# Mutations in an antibody Fv modelled against a Turicibacter helix-turn-helix protein

The target was a DNA-binding helix-turn-helix protein from Turicibacter.

Target sequence, possibly a single domain: MNGIGSKIRVERNKHGWTQVELANKMNLSKQTINNWEHGRRIPDIQTLKELSNLFNVSLEYLVGESSPAVPENHLVNTVNKIKDTFGDDAVVLFKDISDFDEEDFEKLKTLVELVKNQKK

Starting Fv, with the heavy (H:) and light (L:) chains each numbered sequentially: VH: EVQLVESGGGLVQPGGSLRLSCAASGFTISSGRMHWVRQAPGKGLEWVARIDPRKGEIRYADSVKGRFTISADTSKNTAYLQMNSLRAEDTAVYYCAREKLLEGVLTGHLEYWGQGTLVTVSS VL: DIQMTQSPSSLSASVGDRVTITCRASQDLDDDDDNDVAWYQQKPGKAPKLLIYWTINLQSGVPSRFSGSGSGTDFTLTISSLQPEDFATYYCQQSNKNPSTFGQGTKVEIK

Predicted complex (target, then binder):
């Protein structure tokens, strides 16, 4: 059970969220997040599933059993969220990206990083 | 293998200047934050400064602000501490350290330390 | 500045003893999202070695007899069964607020 709190903190920080912001997304108190991160409480299994979906990581990773790689089911969830948010524009974008060579894809990765950095 | 090697320490008179270097190997200093921590003889640890070379973010302890300048040369993979207007209370072993990263997240805590270089400020 | 006050300043113990070192922050660290304490071990003539990061997490390569706990203003390093190589000076550190600060140290000596 050691390490669940540090993984929550790592994933929260990767998303740029404060404890208050994560708590709001989970409909919980800041103190609840703080208790998890300091190892005073362990989230129940339903909460861990919600966290895994929110962070887009596997449940196995959160409980300390795998690398942070995004599993295939979380990739499908990510694609679905993008389609649900942006509709047909996302479908067209994914089709265009599927035709990229490696050079084009490297350019795309650079542009994505620029956008992410501007949002802070 | 991660290594940090400090150099540039020595004896200097009050009011003098020294430049400390911290040569890094086994990692790229632009990948995280570098720190200087000092320890006066027989005393505890005192944090001095940090730099994030990628973002250019720098922080100092109040005791050295305005007198010390931390910098980094990423082409040489080396961090520096320029110490001006030195005082007797600056006498210490100076360590450079690399901040621990956990999955790319800065932890604020110092994982790798150099061996230290002694600075003595005395008439 | 946040002051970190360690207790005790020194202690004498025998191999096999359970040792507890405390560190008190002058301000509540739980009010900051990144409110964590590190613990370091330092032997004479050597650089400090990280033992515990983010209050409770064991650094890679550190024996499991070391553990950290705490929240708010009160933080603890525990050595469950002291070994001969554990006689050293121990420091806590906060990095929540600038400037980062260390406790004054706790020297653990052989009885």

All structures were computed, and each effect described here reflects how a prediction rated the interface, with nothing measured.

## H:V105L + L:D33E

This pair was predicted to be deleterious relative to the starting design, which remained the template. H:V105 in CDR-H3 had rested against target V10 and N13. L:D33 in CDR-L1 had lain against target T18 and Q19 and hydrogen-bonded to the Q19 backbone. Both mutations preserved chemical character while adding a carbon, yet the mutant could not be placed reliably, suggesting that at least one site was sensitive to length.

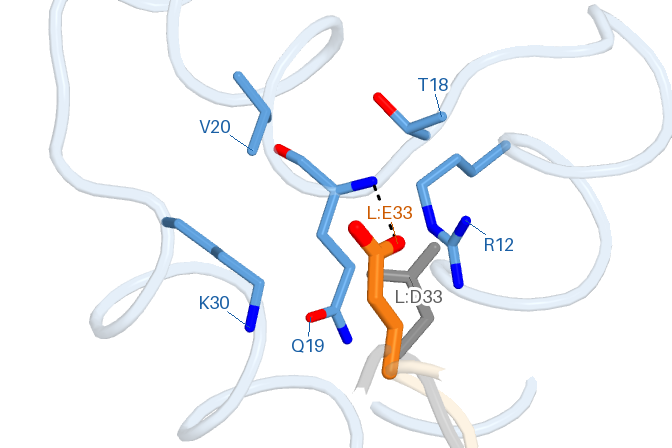
L:D33E near target T18, Q19 and K30, with the old side chain in gray, the new one in orange and target residues in blue. Each close-up shows one of several predicted models, with close polar atoms joined by dashes; the discussion ignores those that don't recur across predictions.

## L:I56V + L:N57F

These CDR-L2 mutations were predicted to be neutral, and neither was kept. Valine preserved the contact of L:I56 with target H38. L:N57 had only grazed target G3 and S6, whereas phenylalanine packed against G5 and S6. H:R54 also picked up a contact with target T110, but the added packing brought no clear advantage.

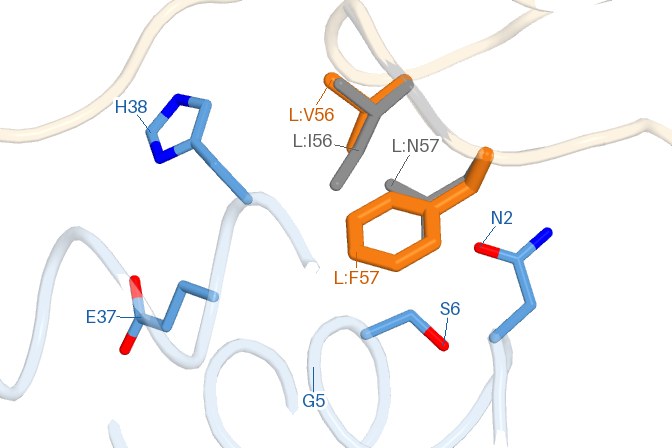
L:I56V + L:N57F beside target G5, S6 and H38, with the old binder superposed on the new pose.

## H:L102P + L:D30R

The mutant came out behind in the prediction and was discarded. H:L102 in CDR-H3 had packed against target V10, while L:D30 in CDR-L1 had formed a salt bridge with target R40 and a backbone hydrogen bond to K30. No dependable pose emerged. Arginine may have been repelled by these basic residues, although proline could also have distorted the heavy-chain loop.

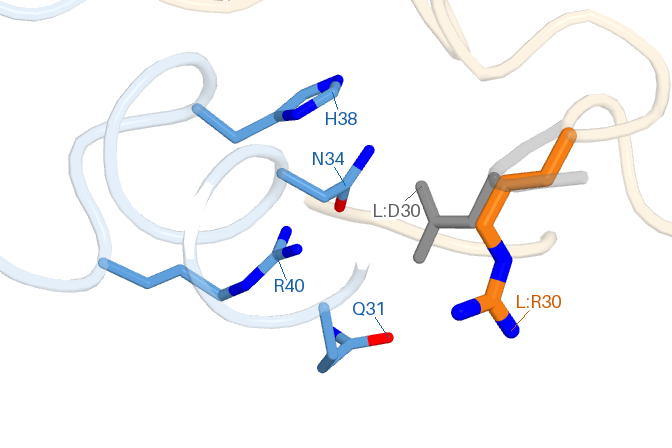
L:D30R near target N34, H38 and R40, with the mutant superposed on the template's pose.

## L:I56V + L:N57W

This combination was superior by the score and became the template. L:V56 again maintained the contact with target H38. In place of the asparagine's marginal contacts, L:W57 spread across target G3, G5, S6, E37 and G39 and hydrogen-bonded to the E37 backbone.

The earlier phenylalanine mutant also carried L:I56V, so the difference between the two lay with tryptophan. Glycines leave backbone exposed for a broad, flat ring to cover, and the indole has a hydrogen-bond donor that phenylalanine lacks. Both features probably contributed.

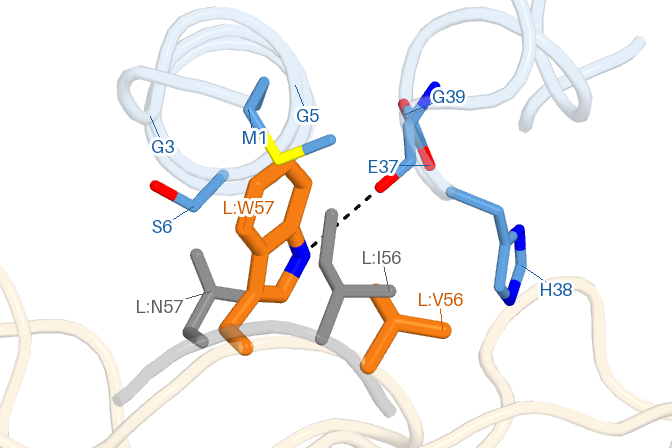
L:I56V + L:N57W with target G3, G5, S6, E37, H38 and G39.

## L:D33L + L:D36L

Replacing these two CDR-L1 aspartates was expected to hurt greatly, and the template was retained. In the template, L:D33 formed a salt bridge with target K30 in addition to its T18 and Q19 contacts, and L:D36 paired with target R9. Leucine can supply neither charge nor side-chain hydrogen bonds, which plausibly explained why the mutant had no credible placement on this basic surface.

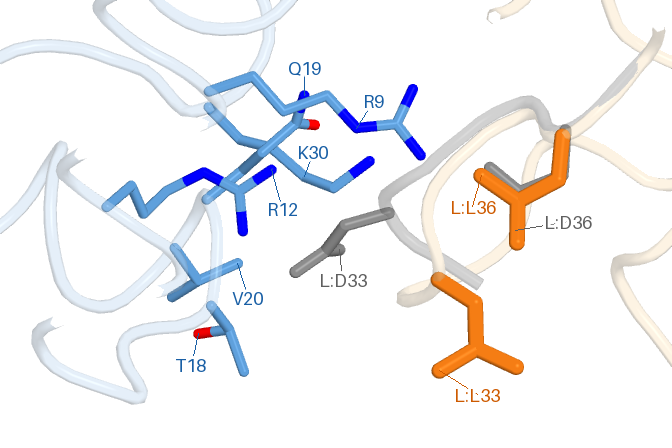
L:D33L + L:D36L near target R9, Q19 and K30, with the mutant superposed on the template's pose.

## L:D30Y + L:W57T

The mutant fell far behind in the prediction and was dropped, its position on the target left uncertain. L:D30 no longer had a consistent target contact in this template, whereas L:W57 covered the glycine-rich patch and bonded to the backbone of target E37. Threonine is too small to span that surface, making loss of the indole the likelier cause, though a disruptive tyrosine could not be excluded.

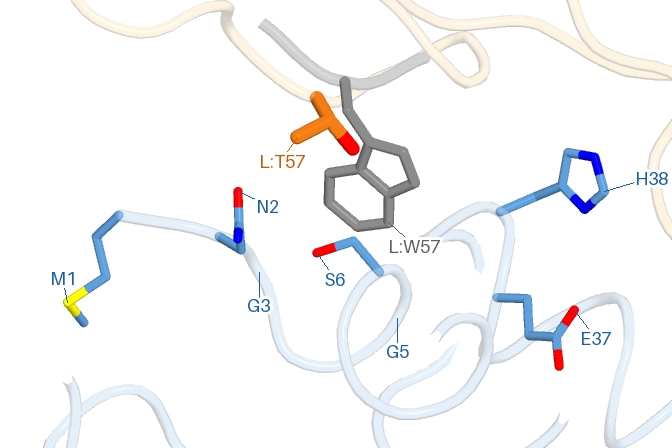
L:W57T beside target G3, G5, S6 and E37.

## L:D34L + L:N35T

These CDR-L1 mutations were inferior by the score and were not adopted. L:D34 had packed against target R9 and formed salt bridges with R9 and R12, despite lying near the like charge of E37. Leucine touched R9, Q19 and H38 but lost both bridges. The backbone hydrogen bond from L:N35 to R9 also disappeared, and threonine only brushed R9 and H38. The new packing apparently did not compensate for the lost polar interactions.

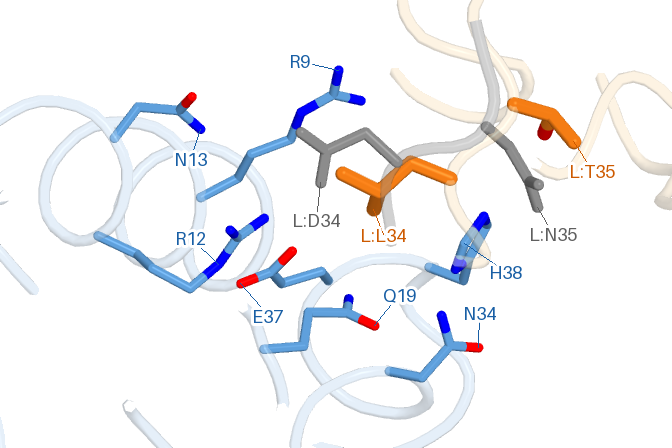
L:D34L + L:N35T among target R9, R12, Q19, E37 and H38.

## L:D34L + L:N35S

With serine at L:35, the prediction again came out behind, leaving the template unchanged. Leucine contacted target R9, Q19, E37 and H38, while serine sat at the edge of R9 and H38 without the former backbone hydrogen bond. The shared loss of the L:D34 salt bridges offered a simple explanation for both mutants, although L:D34L was never tested alone.

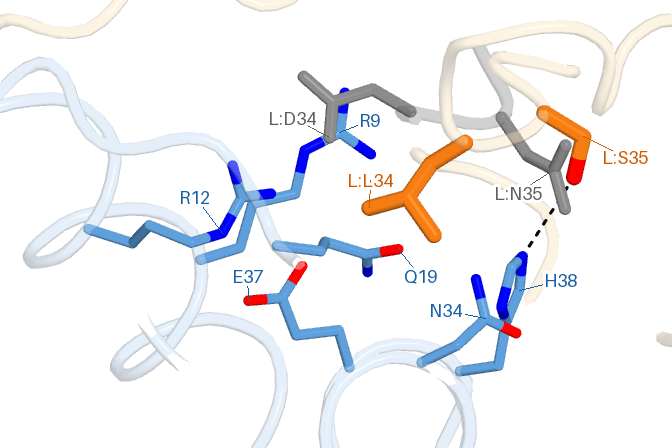
L:D34L + L:N35S near target R9, R12, E37 and H38, with the old binder superposed on the new pose.

## L:D33E + L:D36A

This pair was expected to hurt and was rejected; it yielded no trustworthy pose. Alanine removed the carboxylate with which L:D36 had engaged target R9. Glutamate kept the charge at L:33 but extended it, possibly upsetting the fit to target T18, Q19 and K30. Both mutants containing L:D33E thus fared poorly, each alongside another mutation that might have been responsible.

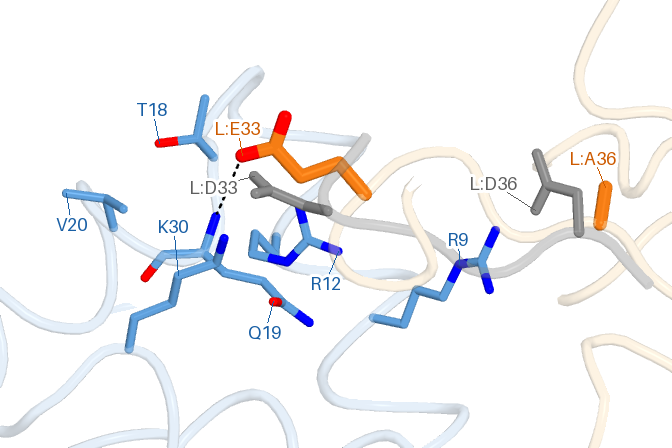
L:D33E + L:D36A near target R9, T18, Q19 and K30.

## L:N35S + L:W54F

The combination was predicted to be deleterious and was not carried forward. L:W54 in CDR-L2 had covered target S6, R9 and V10 along one helix, whereas phenylalanine reached only R9. Serine at L:35 again lacked the backbone hydrogen bond to R9. New hydrogen bonds from the L:D30 backbone to target K30 and from L:D36 to target H38 did not make up the difference. Reduced coverage of the helix was a plausible cause.

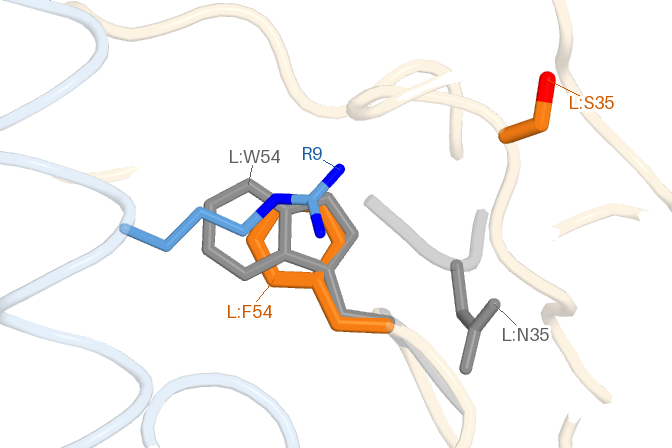
L:N35S + L:W54F beside target R9, with the old binder superposed on the new pose.

## H:L102P + L:N35G

The mutant came out about level with the template, which stayed in place. Proline made only slight contact with target V10, where leucine had packed, and glycine at L:35 had no persistent target contact. Elsewhere, L:D36 gained a hydrogen bond to target H38, and H:V105 lost contact with target K14.

Neither H:L102 nor L:N35 therefore appeared essential. This made L:D30R, L:D34L and L:W54F stronger suspects in the earlier losses, without proving their role.

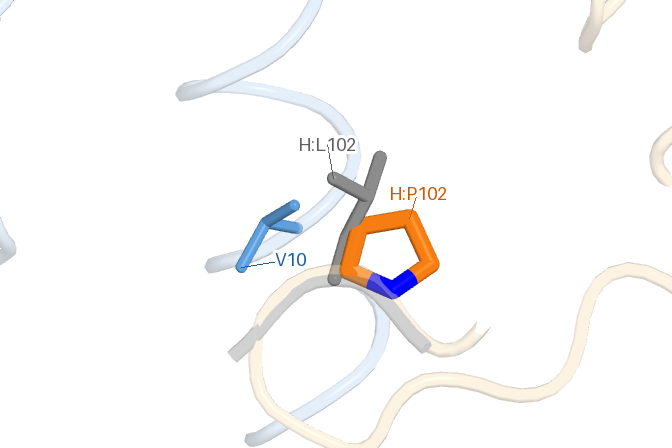
H:L102P beside target V10, with the old binder superposed on the new pose.

## H:V105T + L:Y53R

These mutations were markedly inferior by the score and were set aside, with no convincing pose obtained. H:V105 had packed against target V10, N13 and K14, while the framework residue L:Y53 had just reached target S6. Threonine has much the same shape as valine but introduced a hydroxyl at a partly nonpolar contact. Arginine added positive charge near an already basic helix. Either could have disturbed the interface.

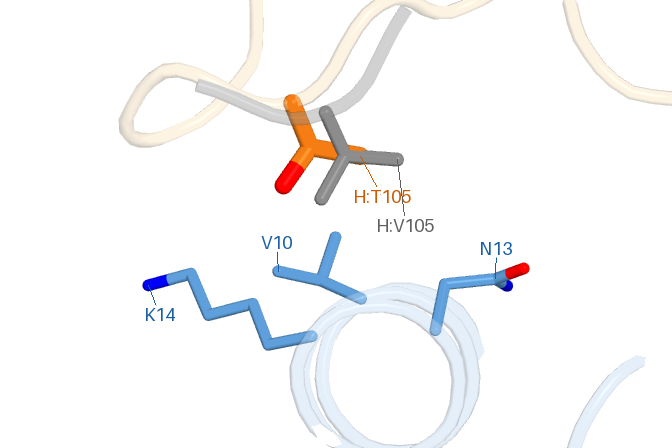
H:V105T near target V10, N13 and K14, with the mutant superposed on the template's pose.

## H:L102F + L:D34E

The prediction was strongly unfavorable, and the template was kept. The mutant could not be positioned with confidence. Phenylalanine added bulk where H:L102 had met target V10. Glutamate preserved the charge of L:D34, but its extra length may have misaligned the bridges to target R9 and R12 or brought it closer to E37. The two effects could not be separated.

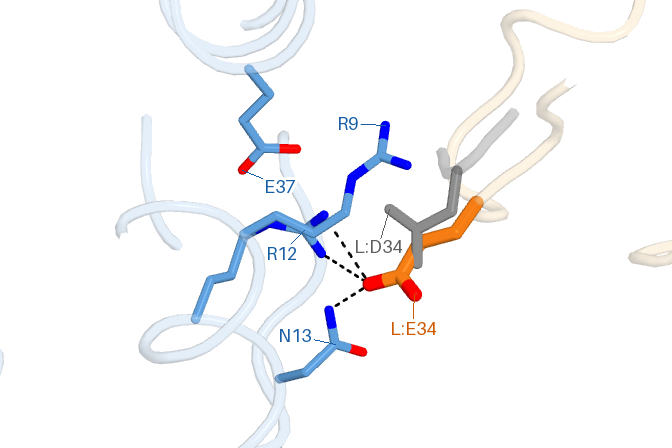
L:D34E with target R9, R12, N13 and E37.

## L:D31N + L:S95G

This pair was predicted to be strongly beneficial and became the template. Neither L:31 in CDR-L1 nor L:95 in CDR-L3 touched the target consistently, before or after mutation. H:E103 gained packing against target P68, L:D36 gained a hydrogen bond to target H38, and H:V105 lost contact with target K14.

The last two shifts had also occurred in a neutral mutant, and the contacts did not readily explain so large a gain. Removing a charge from the aspartate-rich loop, or allowing more backbone freedom with glycine, may have helped the loops settle. Neither mutation could be credited alone.

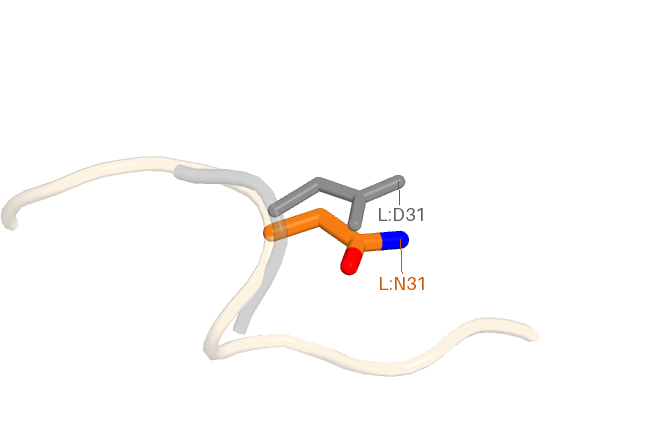
L:D31N, with no target residue close enough to be drawn.

## H:E103Y + H:V105I

The CDR-H3 mutant came out behind the new template and was not retained. H:E103 had packed against target V10, K14 and P68, formed a salt bridge with K14 and hydrogen-bonded to the A69 backbone. Tyrosine instead packed against K7, V10 and Y61, with a backbone hydrogen bond to K14. Isoleucine at H:105 kept the V10 and N13 contacts and added K14. Loss of the glutamate's polar interactions probably outweighed the new packing, although isoleucine may have contributed.

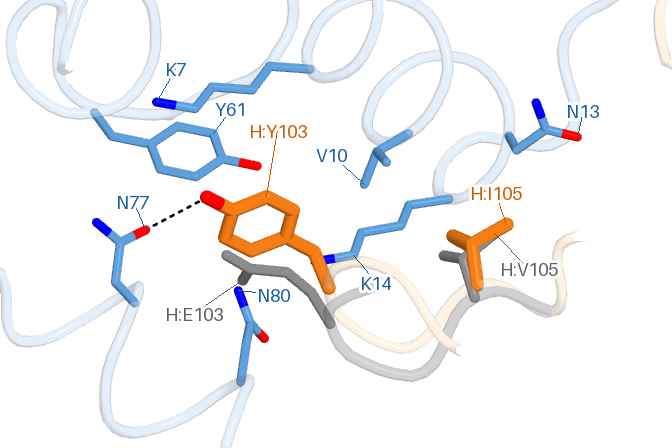
H:E103Y + H:V105I near target K7, V10, N13, K14 and Y61, with the old binder superposed on the new pose.

## Final design and target preferences

The best design carried L:D31N + L:I56V + L:N57W + L:S95G. It came out far ahead of the starting Fv, with moderate confidence in the predicted interface.

Final sequence: VH: EVQLVESGGGLVQPGGSLRLSCAASGFTISSGRMHWVRQAPGKGLEWVARIDPRKGEIRYADSVKGRFTISADTSKNTAYLQMNSLRAEDTAVYYCAREKLLEGVLTGHLEYWGQGTLVTVSS VL: DIQMTQSPSSLSASVGDRVTITCRASQDLDNDDDNDVAWYQQKPGKAPKLLIYWTVWLQSGVPSRFSGSGSGTDFTLTISSLQPEDFATYYCQQGNKNPSTFGQGTKVEIK

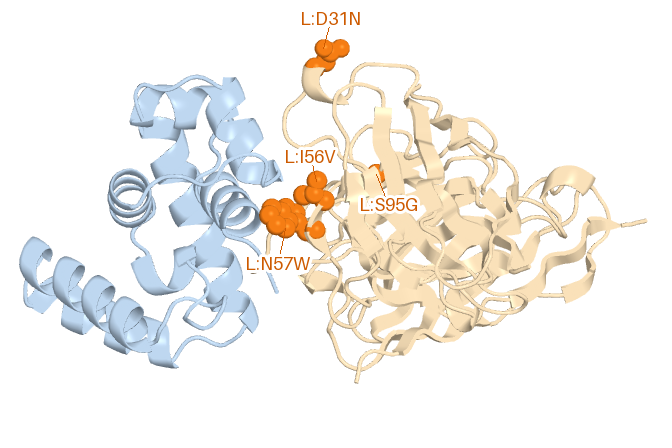
The final complex, with the target in pale blue, the binder in pale orange and side chains that differ from the start as orange spheres.

The predictions favored broad aromatic side chains in CDR-L2: L:W54 over target S6, R9 and V10, and L:W57 over the glycine-rich patch, bonded to the E37 backbone. The preference for tryptophan over phenylalanine at L:57 was the only one isolated by a direct comparison. Valine at L:56 sufficed to contact target H38.

They also favored short acidic side chains facing the target's basic residues, with L:D33 engaging R12 and K30, L:D34 engaging R9 and R12, and L:D36 engaging R9 and H38. In CDR-H3, the preferred arrangement placed H:E103 against target K14 and the small nonpolar H:V105 against target V10 and N13. H:L102 and L:N35 appeared more tolerant, and asparagine at L:31 with glycine at L:95 was favored without direct contact.

The changes to avoid, as judged from paired mutations, were removing or lengthening the contacting aspartates, replacing H:E103 or H:V105, shrinking either tryptophan, and introducing arginine near this positively charged face of the target.